The target is a GFA family protein from Rhizobiaceae.

Target sequence: MKKTYHGSCHCGAIRYECVLDFDEGLRRCNCSFCRRTRMLKTFTKREDFKLLSGGDHLVSYRADTSGWPVGDVDHYFCKRCGIRPFSRGYLKDFMGHFYCINAGTLDDVSEEEFSAAPVIYENGLADDFFNPPPENLRAHL

Starting binder sequence: MKFLRKYGEEAAPFYFKLTVVLQRNGKLATKEDLERFEEALKVLKKSKEEGEKALEKFFEYVLSR

Structure prediction before any mutation:
Amino acid sequence: MKKTYHGSCHCGAIRYECVLDFDEGLRRCNCSFCRRTRMLKTFTKREDFKLLSGGDHLVSYRADTSGWPVGDVDHYFCKRCGIRPFSRGYLKDFMGHFYCINAGTLDDVSEEEFSAAPVIYENGLADDFFNPPPENLRAHL
Amino acid sequence: MKFLRKYGEEAAPFYFKLTVVLQRNGKLATKEDLERFEEALKVLKKSKEEGEKALEKFFEYVLSR
């Protein structure tokens, strides 16, 4: 079920709201970027995202190579506390303009709601977005 | 990757749902799953209403196999 959530970095400078449906899954990918960031990811469309404050704290990183279907993705983090609350991107023939939300930065998700959301493993190293990596290779994703 | 890019942004929620359905039920995507999914997405591209009906039938197939 879609709901509006509010999120923030750790120091509070960046605040946002977004519409999410946790039934779509919280995702862990084994690609190089995701392995380093340890984000539990979920996606929303641009029209379902709003930066509320802290734009002057946003610093962006764009990888030389894209891991999720070819397209440009800007990964944002807070210049003060270093927390990555979201990334934004454009995938012309998939989601169009989207935000990838770090679910760990959501402030108004109950522990029960968060724990009930499906965790979906993605095999970005193999470029396989339908099947997960083998079970014995997921423990630390 | 090329598969997902063919069908436009209306396809994304169904892709997310497919990955959830497969992994929650301990299933791997088969070649037939992907062929049937693609056929349903072709219908979705032409007509939202007819495509949603086709996708409903597709998910019934995946859950029943």

All structures and outcomes here are computed predictions, with no binding measurements behind them.

## Trial 1: Arg5→Lys/Arg24→Phe

The binder's Arg5, in its N-terminal loop, rests against target Asp93, while Arg24, in helix 1, touches target Pro118 and hydrogen-bonds to the backbone of Ala116. The pair is predicted to be very harmful and is dropped. No reliable binding pose emerges. Phenylalanine cannot donate arginine's hydrogen bond, but either substitution could be responsible.

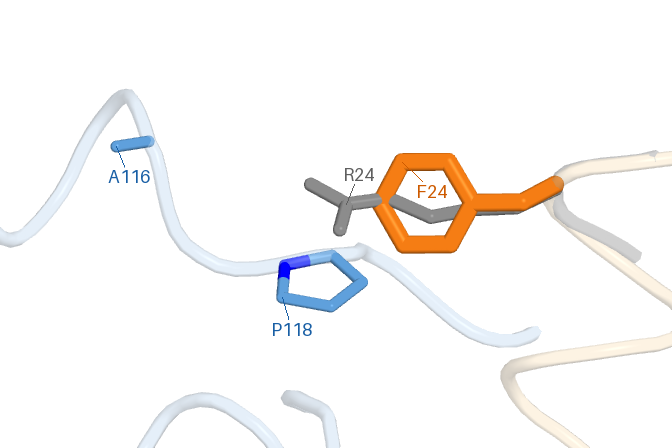
Arg24→Phe overlaid on the earlier pose near target Ala116 and Pro118, with the old side chain gray, the new one orange and target residues blue. Throughout, dashed lines are the polar contacts of just the one model drawn; the text goes by what most predictions agree on, which may be fewer bonds.

## Trial 2: Phe3→Ser/Ala29→Val

Both binder residues lie in loops: Phe3 leans on target Phe130, and the Ala29 backbone hydrogen-bonds to target Asn131. These substitutions are predicted to be helpful and are carried forward. Ser3 only grazes target Asp127, while Val29 keeps the backbone bond and adds packing against Phe130 and Asn131. Binder Met1 also reaches target Trp68 and Leu91. Valine's extra nonpolar surface and a freer N-terminus may both contribute.

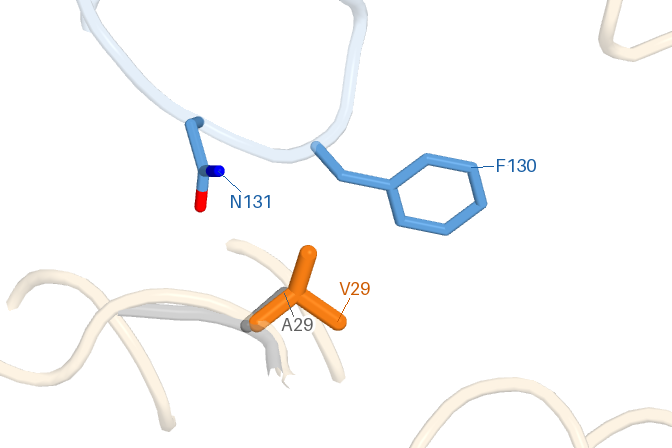
Ala29→Val beside target Phe130 and Asn131.

## Trial 3: Arg5→Asp

In the best design so far, binder Arg5 lies against target Leu91. Aspartate here is predicted to be helpful, and it stays. Asp5 touches Leu91 and Asp93 and hydrogen-bonds to the target backbone at Lys92 and Asp93. A short carboxylate is well suited to accepting bonds from a loop's backbone amides, which probably outweighs the nearby negative charge of Asp93.

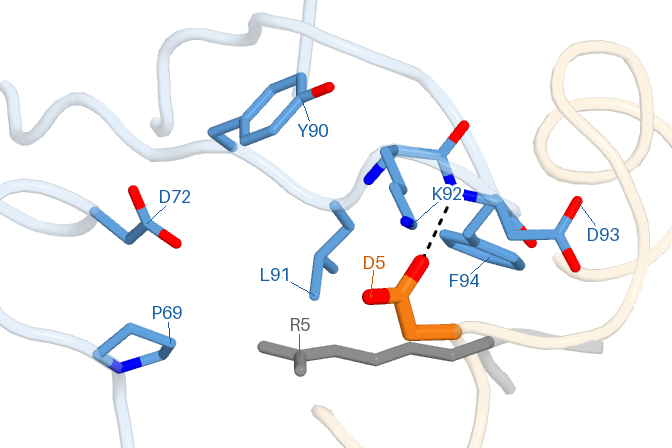
Arg5→Asp with the target loop from Leu91 to Phe94.

## Trial 4: Val21→Leu/Ser47→Asn/Phe58→Leu

These binder positions, in helix 1, a loop and helix 3 respectively, have no lasting contact with the target. The set is predicted to be helpful and joins the best design so far. The new residues also stay off the target, although binder Ala11 gains a backbone bond with target Phe94 and binder Thr19 now meets target Phe130. Any benefit is presumably indirect, perhaps through the binder's own packing.

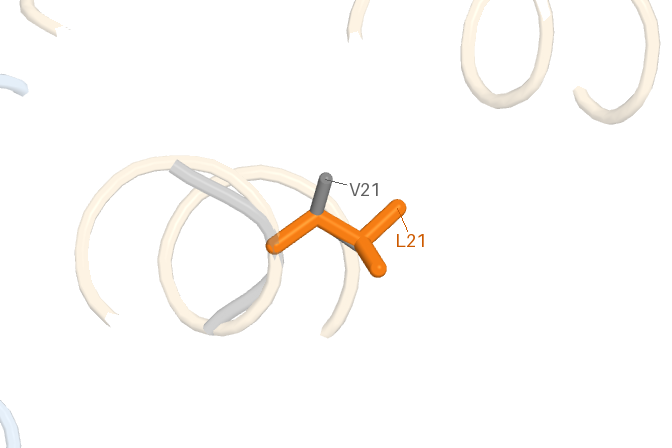
Val21→Leu, with no target residue near enough to draw.

## Trial 5: Asp5→Tyr/Gln23→Val

Binder Asp5 now hydrogen-bonds to the target backbone from Lys92 to Phe94. Gln23, in binder helix 1, sits against target Ile120 and Pro132 and bonds to the backbone of Tyr121. The change is predicted to be strongly harmful and is discarded. Tyr5 lies on target Pro69 and Leu91, and Val23 retains only Ile120. Both positions lose their hydrogen bonds, and nonpolar contact apparently does not compensate.

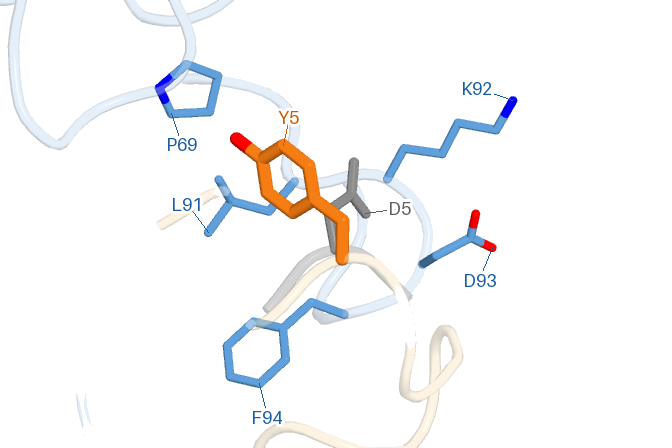
Asp5→Tyr among target Pro69, Leu91, Lys92, Asp93 and Phe94.

## Trial 6: Asp5→His/Gln23→Asn

The same binder residues, bonded to the target's Lys92–Phe94 loop and Tyr121, are exchanged for other polar ones. This too is predicted to be very harmful and is not kept. His5 touches target Trp68 and Leu91, Asn23 touches Ile120, and neither makes the earlier bonds. Polarity alone seems insufficient: histidine has a different shape, and asparagine may be too short.

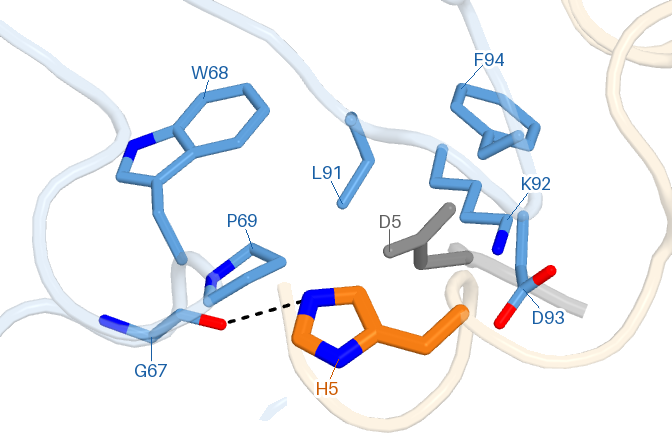
Asp5→His near target Trp68 and the Leu91–Phe94 loop.

## Trial 7: Tyr7→Ser

Binder Tyr7, in the N-terminal loop, sets its ring against target Phe130 and makes a backbone bond with target Asp93. Serine is predicted to be severely harmful, so tyrosine remains. Ser7 hardly reaches Asp93 and leaves Phe130, while binder Ser3 loses a bond to target Asp127. The ring probably helps hold the whole loop in position.

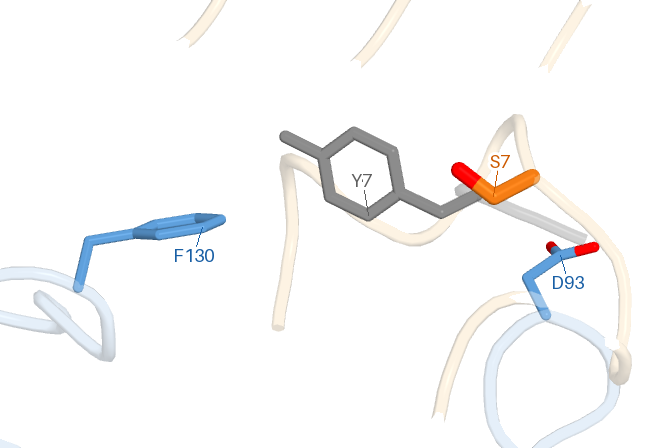
Tyr7→Ser with target Asp93 and Phe130.

## Trial 8: Glu9→His/Ala12→Gly/Arg24→Gly

Binder Glu9 skims the target's Lys92–Gly96 stretch. In helix 1, Ala12 nestles against target Phe94 and Met95, with a backbone bond to Phe94, and Arg24 touches target Pro118. Together the substitutions are predicted to be very harmful and are rejected. His9 gains a backbone bond with target Asp93, but Gly12 keeps only faint contact and Gly24 no steady contact. The glycines remove packing and may also weaken the helix.

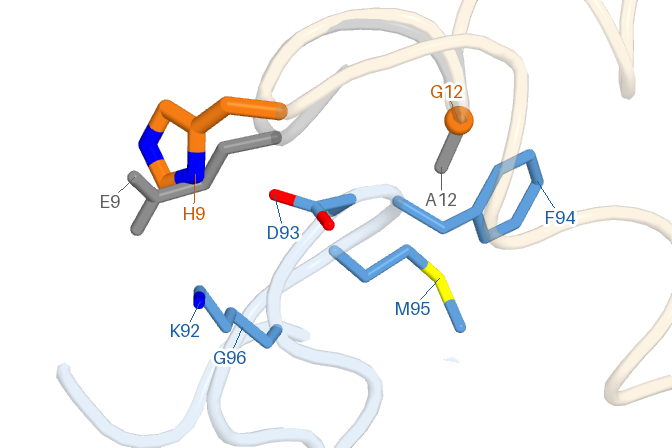
Glu9→His/Ala12→Gly along target Lys92 to Gly96.

## Trial 9: Lys2→Leu/Thr19→Val/Gln23→Leu

Binder Lys2 touches target Pro69. Thr19, in helix 1, hydrogen-bonds to target Arg27 and touches Phe130, while Gln23 bonds to the target's Tyr121 backbone. The combination is predicted to be highly harmful and is left behind. The complex cannot be modelled with confidence. Valine and leucine cannot supply the side-chain hydrogen bonds at 19 and 23, a plausible but unconfirmed cause.

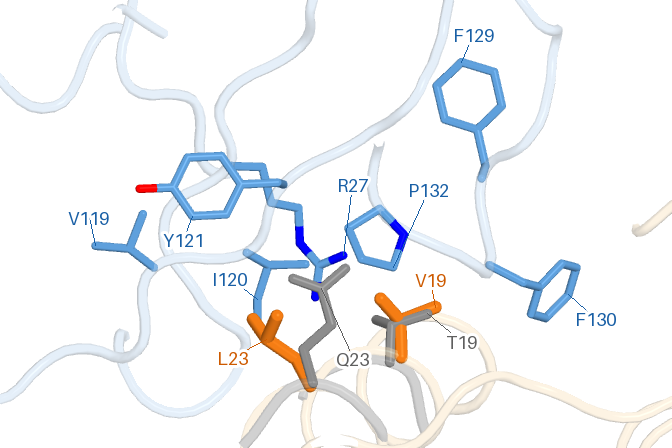
Thr19→Val/Gln23→Leu overlaid on the earlier pose, with target Arg27, Ile120, Tyr121, Phe130 and Pro132.

## Trial 10: Ala12→Phe

Binder Ala12 places its methyl group against target Phe94 and Met95. A ring here is predicted to be very harmful, and alanine is retained. Phe12 touches the same residues, but its backbone bond with Phe94 disappears, as do the bonds from binder Asp5 to target Lys92 and Phe94. The added bulk likely pushes the binder off this loop.

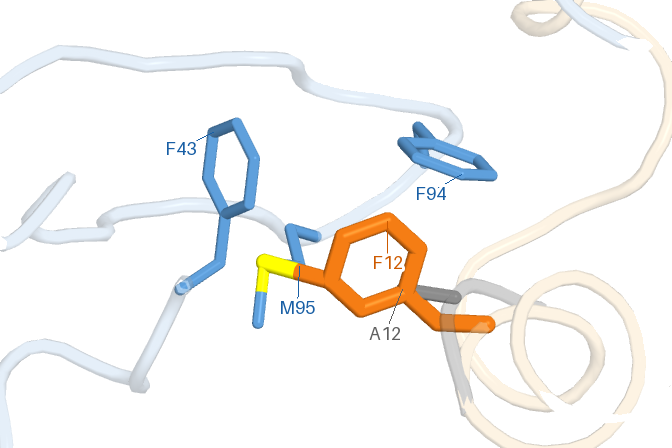
Ala12→Phe near target Phe43, Phe94 and Met95.

## Trial 11: Phe16→Leu/Leu22→Trp

In binder helix 1, Phe16 fits among target Glu24, Arg27, Phe43 and Met95, while Leu22 brushes target Phe130. The pair is predicted to be strongly harmful and is dropped. Leu16 no longer reaches Phe43, Trp22 presses against Phe130, and binder Gly8 and Ala11 lose backbone bonds with target Phe94. Leucine may underfill its site, or tryptophan may shift the helix.

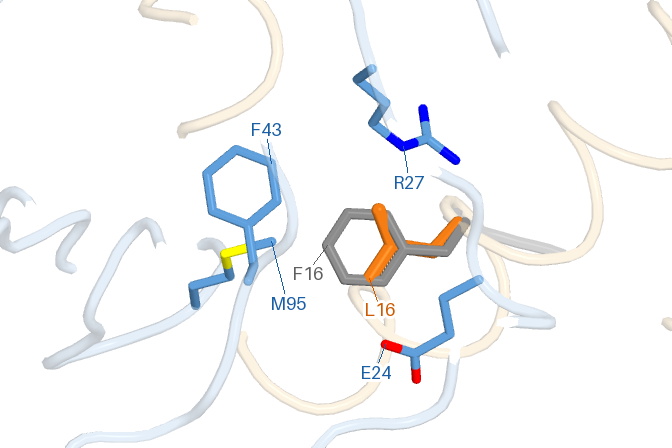
Phe16→Leu among target Glu24, Arg27, Phe43 and Met95.

## Trial 12: Ser3→Phe/Leu4→Ala/Asp5→Glu

Binder Ser3 hydrogen-bonds to target Asp127, Leu4 lies against target Phe94, Phe129 and Phe130, and Asp5 grips the Lys92–Phe94 backbone. Replacing them is predicted to be very harmful, so all stay as they were. Phe3 takes over the aromatic cluster, while Ala4 and Glu5 scarcely touch the target. Glutamate keeps the charge without the bonds, suggesting that length matters, though its effect is not isolated.

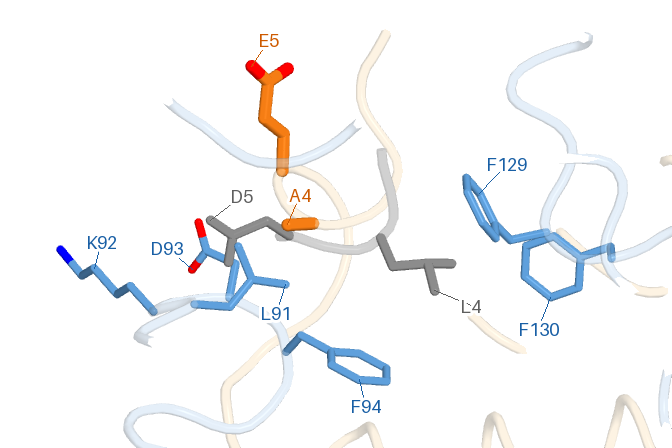
Leu4→Ala/Asp5→Glu with target Leu91 to Phe94, Phe129 and Phe130.

## Trial 13: Thr19→Ile

Binder Thr19 combines a hydrogen bond to target Arg27 with packing against Phe130. Isoleucine is predicted to be harmful and is not adopted. Ile19 keeps Phe130 and adds target Ile120, but the Arg27 bond goes, along with one from the binder's Phe16 backbone to Arg27. The hydroxyl appears to be worth more than extra nonpolar contact beside this charged residue.

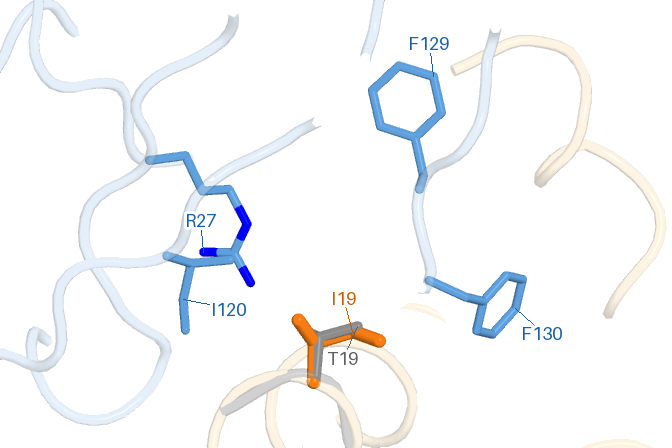
Thr19→Ile near target Arg27, Ile120, Phe129 and Phe130.

## Trial 14: Leu4→Phe/Leu28→Tyr

Binder Leu4 sits against target Phe94, Phe129 and Phe130, and Leu28, in the loop after helix 1, touches target Asn131. The larger residues are predicted to be harmful and are discarded. Both keep the same partners, but binder Met1, Lys2 and Ser3 lose their contacts with target Phe43, Pro69 and Asp127, respectively. The ring at position 4 may displace the N-terminus.

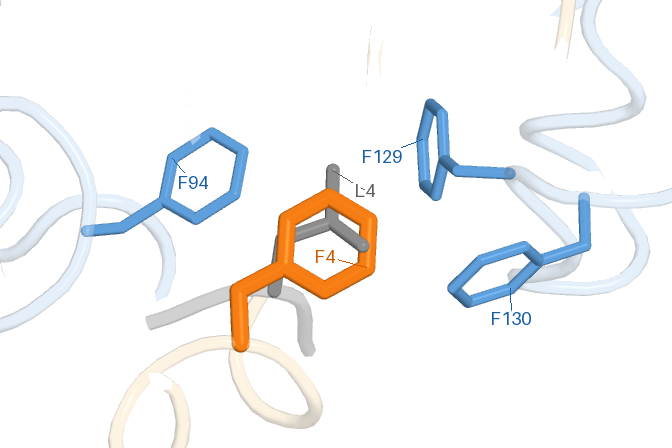
Leu4→Phe against target Phe94, Phe129 and Phe130.

## Trial 15: Lys2→Tyr/Glu9→Ser

In the binder's N-terminal loop, Lys2 rests on target Pro69 and Glu9 lightly touches target Lys92 to Gly96. The pair is predicted to be harmless, with no clear gain, so the best design so far is unchanged. Tyr2 still meets Pro69, and Ser9 remains at the margin. Neither original charge seems essential.

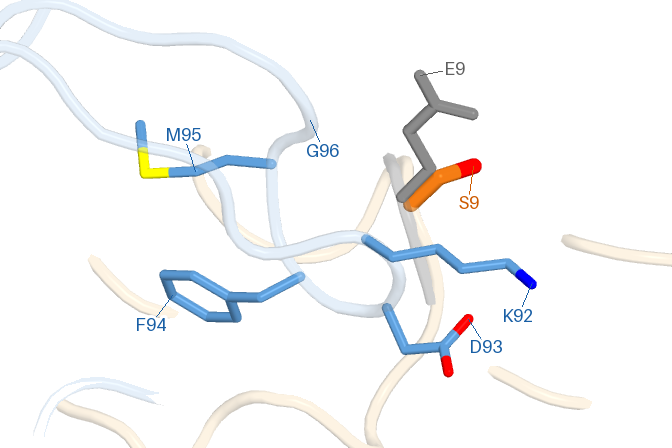
Glu9→Ser beside target Lys92 to Gly96.

## Trial 16: Leu4→Phe

Binder Leu4, against target Phe94, Phe129 and Phe130, now changes on its own. The substitution is predicted to be harmful, and leucine stays. Phe4 misses Phe130, binder Met1 leaves target Phe43 and Phe94, and binder Lys2 leaves target Pro69. A rigid ring seems to fit less well than leucine, which could also account for trial 14.

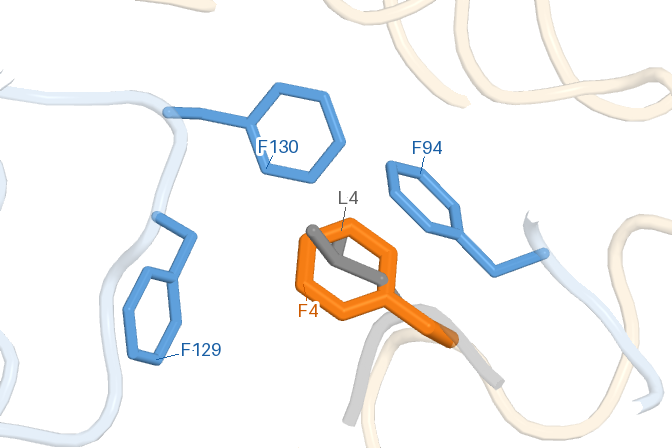
Leu4→Phe with target Phe94, Phe129 and Phe130.

## Trial 17: Leu18→Met/Val29→Asn

Leu18, in binder helix 1, and Val29 both lie against target Phe130, and Val29 also touches Asn131 and bonds to it through its backbone. This pair is predicted to be harmful and is not kept. Met18 has no steady target contact, while Asn29 trades packing for hydrogen bonds to Asn131 and the Phe130 backbone. Those bonds apparently do not repay the lost cover over Phe130.

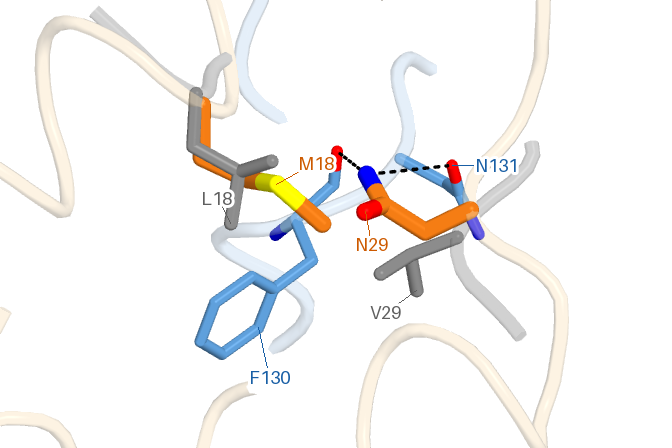
Leu18→Met/Val29→Asn near target Phe130 and Asn131.

## The resulting design

The best design overall comes from trial 4 and carries Phe3→Ser/Arg5→Asp/Val21→Leu/Ala29→Val/Ser47→Asn/Phe58→Leu. It is predicted to bind far better than the starting design, with a confidently modelled interface.

Final binder sequence: MKSLDKYGEEAAPFYFKLTVLLQRNGKLVTKEDLERFEEALKVLKKNKEEGEKALEKLFEYVLSR

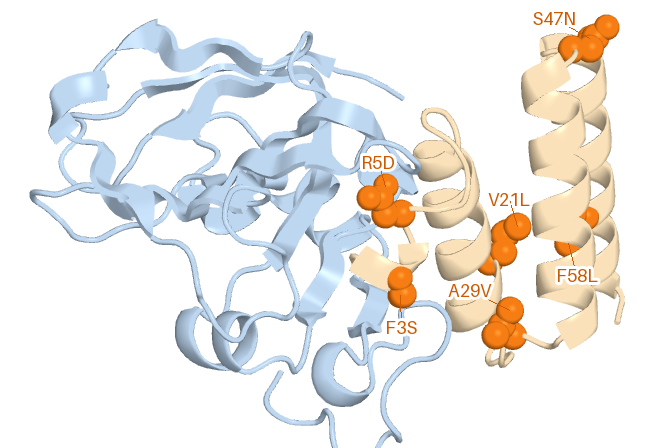
The final complex, with the target pale blue, the binder pale orange and side chains that differ from the start as orange spheres.

## What this target wants

The predictions favor nonpolar cover over the target's Phe94, Phe129 and Phe130, supplied by binder Leu4, Tyr7, Tyr15, Leu18 and Val29, with Met1 and Phe16 reaching target Phe43. Size matters: leucine does better than phenylalanine at binder position 4, tyrosine better than serine at 7, and alanine better than phenylalanine at 12.

They also favor precisely placed hydrogen bonds. Binder Asp5 and the backbone of the residues after it hold the target's Lys92–Phe94 loop, Thr19 meets target Arg27, and Gln23 reaches the target's Tyr121 backbone. The case for Gln23, like that for Phe16, Leu18, Arg24 and Val29, rests on combined substitutions. Binder positions 2 and 9 look tolerant.

The modelled outcomes argue against bulk beside the target's Phe94 loop, glycines in binder helix 1, and giving up the hydrogen bonds at binder positions 5, 19 and 23 for nonpolar contact.